The target is an SGNH hydrolase-type esterase domain-containing protein from the Microgenomates group; the sequence used here may be one domain of it. Its binding site is built largely from loops, with a few helical residues, and mixes aromatic, polar and charged side chains.

Target sequence: MAQILIFGASIAWGAWDTQGGWAQRLKQYVDENNIKHLGSFDFNWTYPLGIPGDSSTTLLERVEQEMDARCDEGVETVVLFEVGTNDSLMSLKDGTNATPLNVFKKNLEELILAARKYQARIVFVGLPPVDEDKMNPTPHMQGFAYTNESLKEYNNSIKQLCDEQNLNFVEVYEAFLKANFKNLLADGLHPNSRGHQKIFELAKSCLLENKLINSKE

Starting design, a 65-residue minibinder: MRERSRDEEREEGLRDLRRLTRRGSRRALRDAMHVAQMIVFVFGADVGERHPDEFDEFSDAYAAA

In silico complex, binder last:
Amino acid sequence: MAQILIFGASIAWGAWDTQGGWAQRLKQYVDENNIKHLGSFDFNWTYPLGIPGDSSTTLLERVEQEMDARCDEGVETVVLFEVGTNDSLMSLKDGTNATPLNVFKKNLEELILAARKYQARIVFVGLPPVDEDKMNPTPHMQGFAYTNESLKEYNNSIKQLCDEQNLNFVEVYEAFLKANFKNLLADGLHPNSRGHQKIFELAKSCLLENKLINSKE
Amino acid sequence: MRERSRDEEREEGLRDLRRLTRRGSRRALRDAMHVAQMIVFVFGADVGERHPDEFDEFSDAYAAA
């Protein structure tokens, strides 16, 4: 039995999947497996905990409280983090990112420490690329852009941290590039339903391969 | 009950963006980001240029935070 907590921002929240988002698709998959094993006490509980607009800073401010509300002692804890897209937002005035890269790396380390208080097995879900024709500049914030240069850099810093700390990493960025990624985006920033399905499949495969969730027999 | 027009829905979104921007906390600016993204998604990429007071104020507040 495991408690699976999925933290992130608008993408983990499900924007803009008409079927609820990749984290909700994962919850549905886990729930279907639980139902098939009702004669067993080996259930997995899934908590989609994305908040639209989160950065690593705002996620860090809530992560322990949300884990406290949900984590039981003696139950295996799995935590997925998908954060960094909003951190990478770049000012066109001076080229600085909303969360400087060194602060972002520190925030990720603090998220890891927070999750380790619950003896969690940790997965980071990587960042998708953006359609820069639509997001450089971004229409929702005057004088700002999302760029694939910044997103790749922030994604690589997540991946490097996972390698250094022997954590699981779900490579989304490269998988989207190989799949003609603009067709996986709804508004150039948020994945559409096909993009969310792809993120779900990558995350599910990672969890199954690493024995973080029970497979259906 | 009368259905709201597209103009009324846009004005409600703009009021929410302005309110959250002026509240100014980290949490309020996070929520303002989501509202700004929703307004753009629903009403089009040029909506910020058509309503610069709200979008410029939000951008300035977010950058200062």

All structures and outcomes below are computational predictions, untested by experiment.

At the start, the binder's second helix runs across the site, from target T57, T58 and E61, past W13 and W16, to the loop around H140. Its third helix lies along that loop. Each step edits the incumbent, the best design so far, and is judged against it.

## Step 1: E49D, F55Y, D56S

With E49D, F55Y and D56S, the design ranks far lower. In the incumbent's third helix, F55 rests on target H140 and D56 grazes target Q142, while loop residue E49 has no lasting contact. The variant cannot be placed with confidence, so the effects of the added hydroxyl and the altered acids cannot be separated.

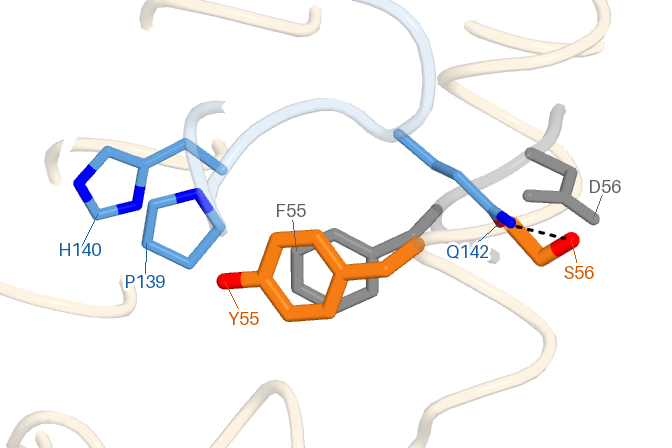
F55Y and D56S near target P139, H140 and Q142, with old side chains gray, new ones orange and target residues blue. These views use one predicted model apiece and draw its polar contacts as dashes; only those that persist from model to model count as bonds in the text.

## Step 2: A45W

A45W makes the modelled interface deteriorate sharply. The small loop alanine sits against target P139, and with tryptophan there is no reliable binding arrangement. The indole is probably too bulky for this spot.

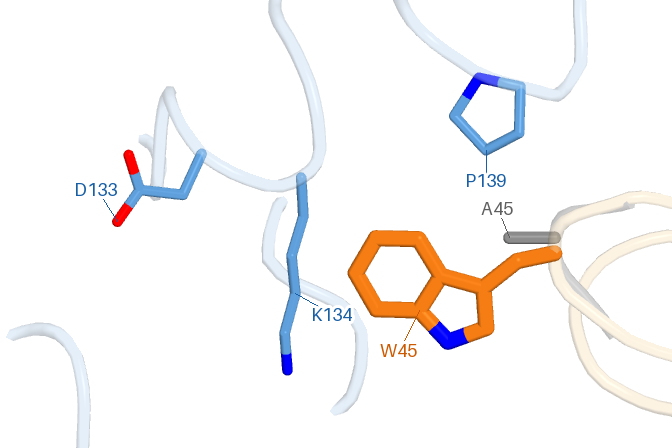
A45W, overlaid on the earlier pose, near target D133, K134 and P139.

## Step 3: E49P, F55L, F58D

The combination E49P, F55L and F58D ranks far lower. Binder F55 and F58 normally lie against target H140 and M141. Removing both rings, putting a charge beside methionine and stiffening a loop with proline could each contribute, but the placement is too uncertain to tell.

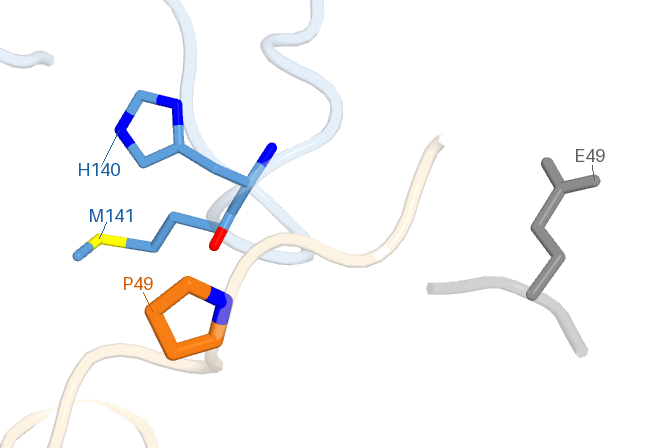
E49P, overlaid on the earlier pose, with target H140 and M141.

## Step 4: V40Y

After V40Y, the modelled interface deteriorates greatly. In the second helix, V40 nestles against target P139 and H140; tyrosine leaves the binder without a dependable position. A large ring likely crowds a space suited to valine.

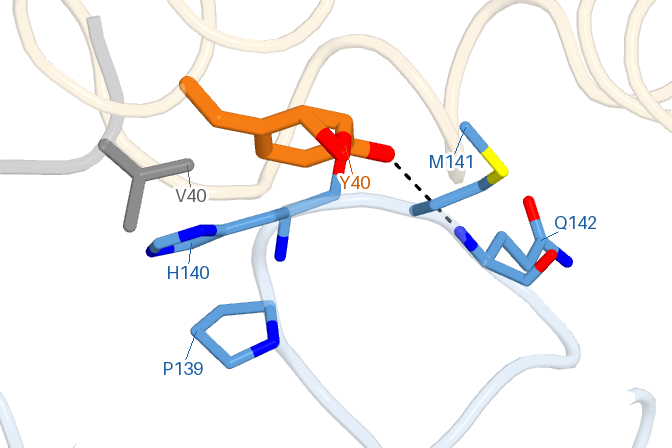
V40Y near target P139, H140, M141 and Q142.

## Step 5: H34F

H34F improves the modelled interface. Midway along the second helix, histidine touches target W13 and P52. Phenylalanine keeps these neighbours and also reaches target S10 and W16. A nonpolar ring plausibly suits this patch of tryptophan and proline better than the smaller, polar imidazole. The variant becomes the incumbent.

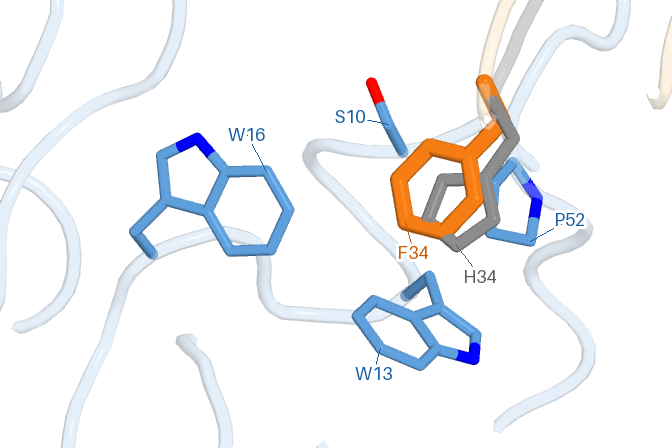
H34F among target S10, W13, W16 and P52.

## Step 6: V40I

The V40I variant ranks lower. Isoleucine meets the same target residues as valine, P139 and H140, so the contacts do not explain the decline. Taken with V40Y, it suggests little room for extra bulk, and valine stays.

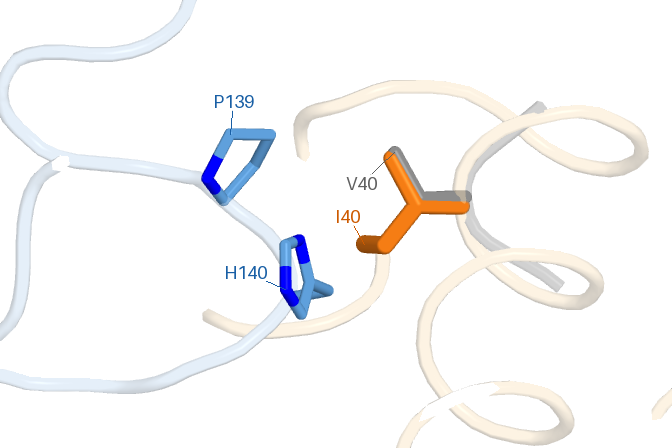
V40I beside target P139 and H140.

## Step 7: M33L, M38R, S59A

Together, M33L, M38R and S59A improve the modelled interface. In the second helix, position 33 trades target M141 for N86, and R38 lies on target W16 as methionine did; arginine can pair favorably with an aromatic face. In the third helix, A59 gives up serine's hydrogen bond to the backbone of target Q142 and only brushes M141, Q142 and F144. That bond appears dispensable here. No single edit can be credited, and all three carry forward.

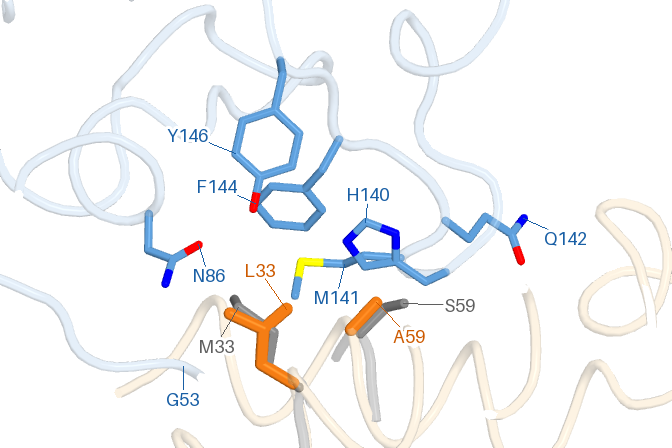
M33L and S59A near target N86, M141, Q142 and F144.

## Step 8: R23E, S25T, Y62W

Combining R23E, S25T and Y62W gives a design that ranks far lower. Binder Y62, in the third helix, now lies on target L89 and M141, whereas R23 in the first helix and S25 in the following loop have no persistent target contact. With no trustworthy placement, the charge reversal, the added methyl and the larger ring all remain suspects.

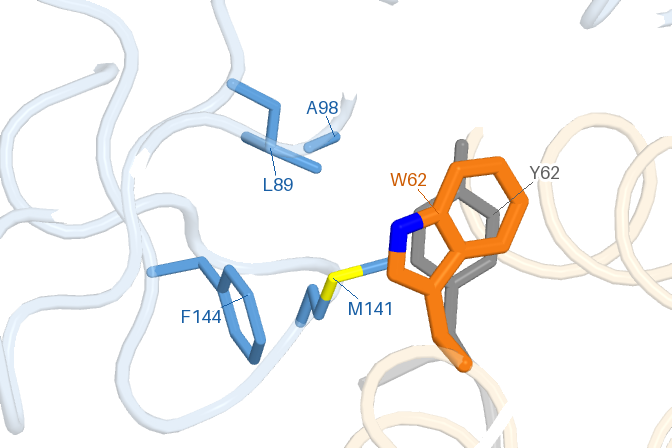
Y62W, overlaid on the earlier pose, near target L89, A98, M141 and F144.

## Step 9: T21A, G48A, Y62W

With T21A, G48A and Y62W, the design ranks higher. Binder W62 keeps target L89 and M141 and extends to F144, which binder A63 no longer touches. A broad indole is a reasonable match for this hydrophobic patch. Binder A48 grazes target P139, A21 makes no steady contact, and the unedited Q37 gains a hydrogen bond to target Y146.

The credit belongs to the set, and all three edits are kept. Y62W is evidently tolerated, so the decline in step 8 probably involves the edits that accompanied it.

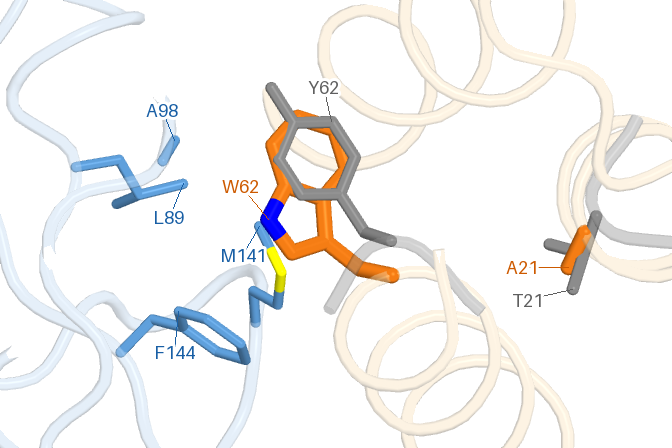
Y62W and T21A, with target L89, A98, M141 and F144.

## Step 10: S25T, H51F, P52S

The modelled interface deteriorates markedly with S25T, H51F and P52S. None of these binder positions holds a contact with the target before or after, so contacts offer no explanation. Changing H51 and P52, where a loop enters the third helix, may disturb the binder's own shape.

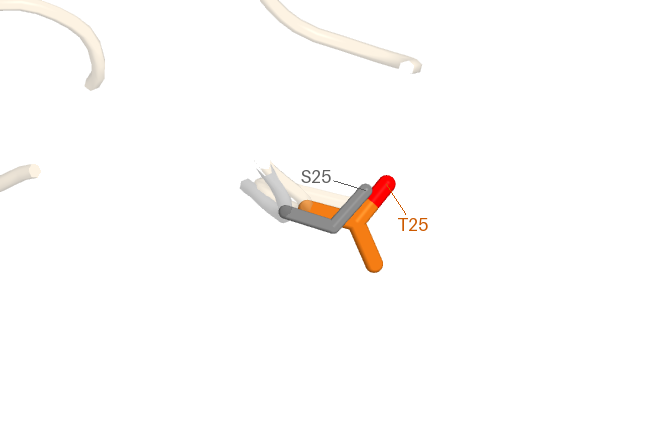
S25T, with no target residue close enough to draw.

## Step 11: R30V, F34Y, A36L

R30V, F34Y and A36L yield a design that ranks far lower. All lie in the second helix. Binder R30 forms a salt bridge with target D54, F34 sits among target S10, W13, A15, W16 and P52, and A36 just reaches target H140. Valine cannot make that bridge, and the other edits add a hydroxyl and bulk, but the variant's position is too uncertain to apportion blame.

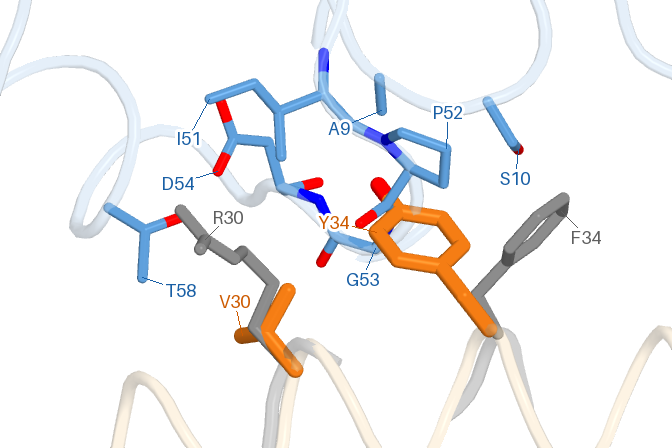
F34Y and R30V, overlaid on the earlier pose, near target S10, P52, G53 and D54.

## Step 12: R23A, L33F, F34H

Under R23A, L33F and F34H, the modelled interface deteriorates steeply. Position 23 still has no stable contact. Binder F33 leaves target N86 for L89, H140 and M141, while H34 retains only target P52. Binder Q37 loses its hydrogen bond to target Y146 and its contact with H190, and R38 comes away from target W16. These losses suggest a shifted helix, and reversing the gain of step 5 is a likely contributor.

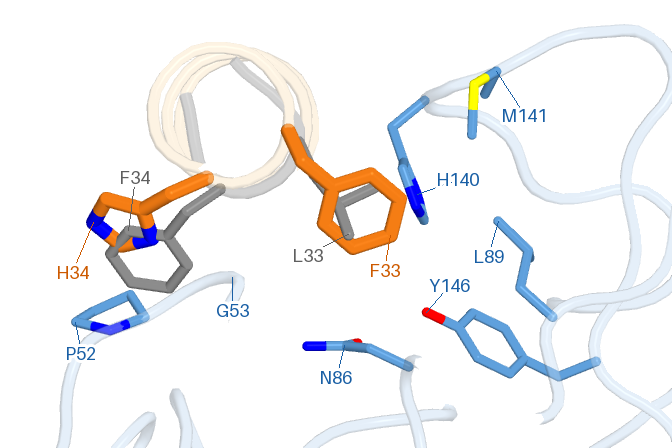
L33F and F34H near target P52, N86, L89, H140 and M141.

## Step 13: F34Y, F41I, F58M

The variant carrying F34Y, F41I and F58M ranks far lower. Besides altering the ring at binder position 34, it removes the F41 ring from target W16, A186 and D187, and the F58 ring from target M141. Isoleucine and methionine are hydrophobic but lack a flat face, which may matter. No convincing complex emerges to show which change counts.

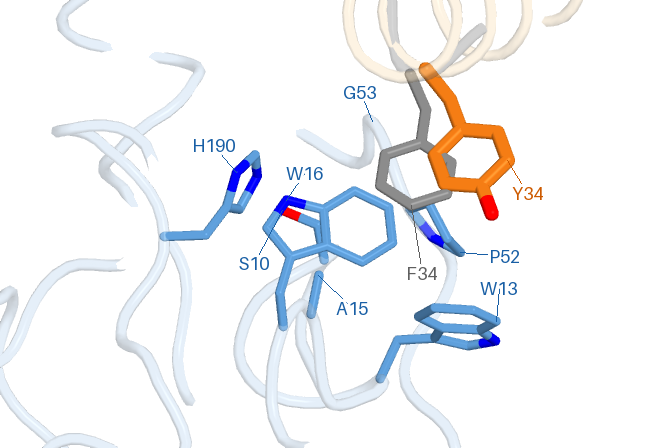
F34Y near target S10, W13, A15, W16 and P52.

## Step 14: R30M

On its own, R30M ranks lower. Arginine lies along target I51, G53, D54 and T58 and pairs with the charge of D54, although it is also near the positive target R62. Methionine touches target G53, D54 and S55, with neither the salt bridge nor the repulsion. The bridge and arginine's packing seem to outweigh the nearby like charge.

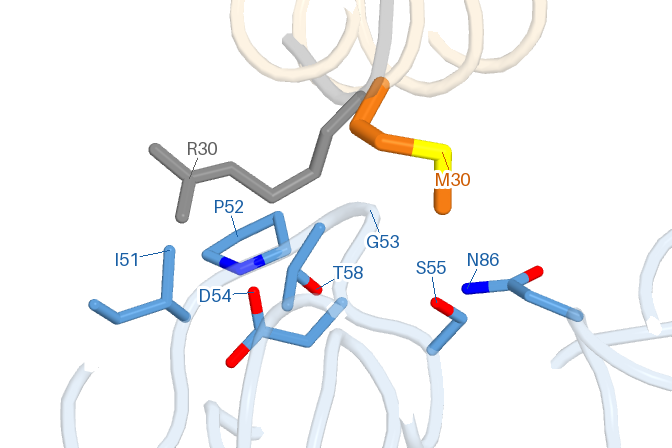
R30M near target I51, G53, D54, S55 and T58.

## Step 15: F34Y, R38E, A59K

F34Y, R38E and A59K cause a large deterioration in the modelled interface. The edits reverse the charge resting on target W16 and put a long lysine where alanine skims target M141, Q142 and F144. No reliable placement results. Tyrosine at binder position 34 again accompanies a steep drop, perhaps because its hydroxyl fits poorly, though never as the only edit.

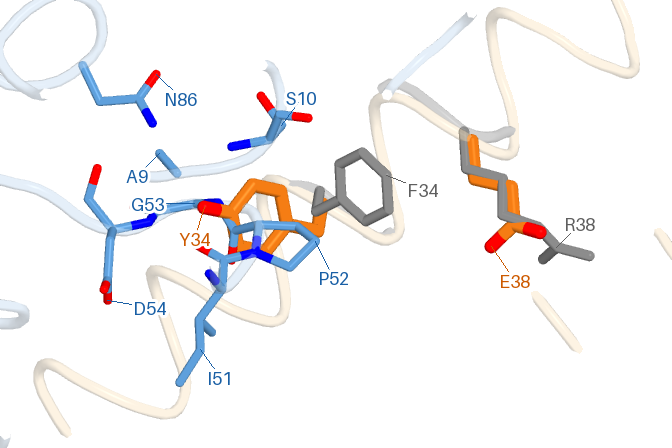
F34Y and R38E, overlaid on the earlier pose, near target S10, P52, G53 and D54.

## Step 16: S25T

S25T alone leaves the ranking essentially unchanged. Neither serine nor threonine keeps contact with the target from this loop, and the incumbent stays. The drop in step 10 therefore probably involves H51F or P52S, and suspicion in step 8 shifts toward R23E.

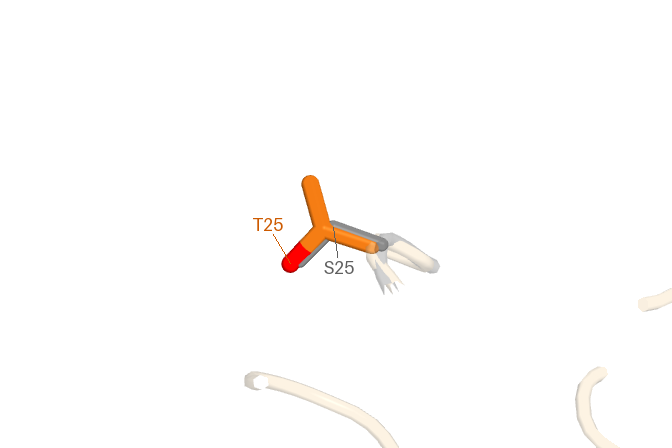
S25T, with no target residue within drawing range.

## Step 17: F34H, A59S, W62Y

Restoring the starting residues through F34H, A59S and W62Y ranks far lower. The edits withdraw phenylalanine from the target's W13 and W16 patch and tryptophan from its L89, M141 and F144 patch, and the binder loses any well-defined position. This agrees with step 5 but does not isolate the other two reversions.

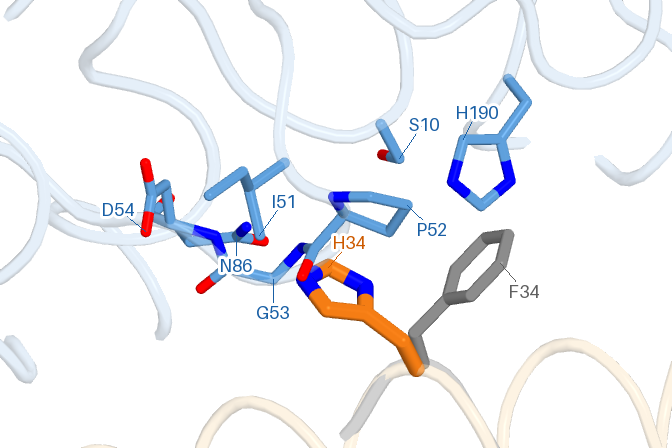
F34H, overlaid on the earlier pose, near target S10, P52, G53 and H190.

## The resulting design

The best design is the incumbent from step 9, carrying T21A, M33L, H34F, M38R, G48A, S59A and Y62W. It ranks far higher than the start, and its interface is predicted with confidence.

Final sequence: MRERSRDEEREEGLRDLRRLARRGSRRALRDALFVAQRIVFVFGADVAERHPDEFDEFADAWAAA

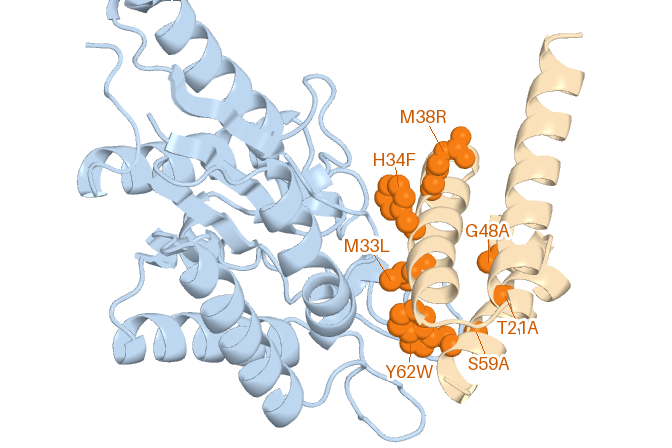
The final complex, with the target pale blue, the binder pale orange and side chains that differ from the start as orange spheres.

## What the target wants

The predictions favor a second helix with arginines at one end and nonpolar packing through its middle. Binder R26 and R30 form salt bridges with target E61 and D54, and phenylalanine at 34 fills the patch around target W13, W16 and P52. Single edits support R30, F34 and the compact V40 against target P139 and H140.

Other preferences rest on modelled contacts and grouped edits. Binder L33 meets target N86, Q37 hydrogen bonds to target H140 and Y146, and R38 and F41 lie on target W16. The third helix offers aromatic rings: F55 for target H140, F58 for M141, and W62 for L89, M141 and F144.

The predictions argue against more bulk at binder position 40, tryptophan at 45, losing the arginine at 30, and histidine or, less certainly, tyrosine at 34. They also favor caution at binder positions 23, 51 and 52, which may matter without any steady contact with the target.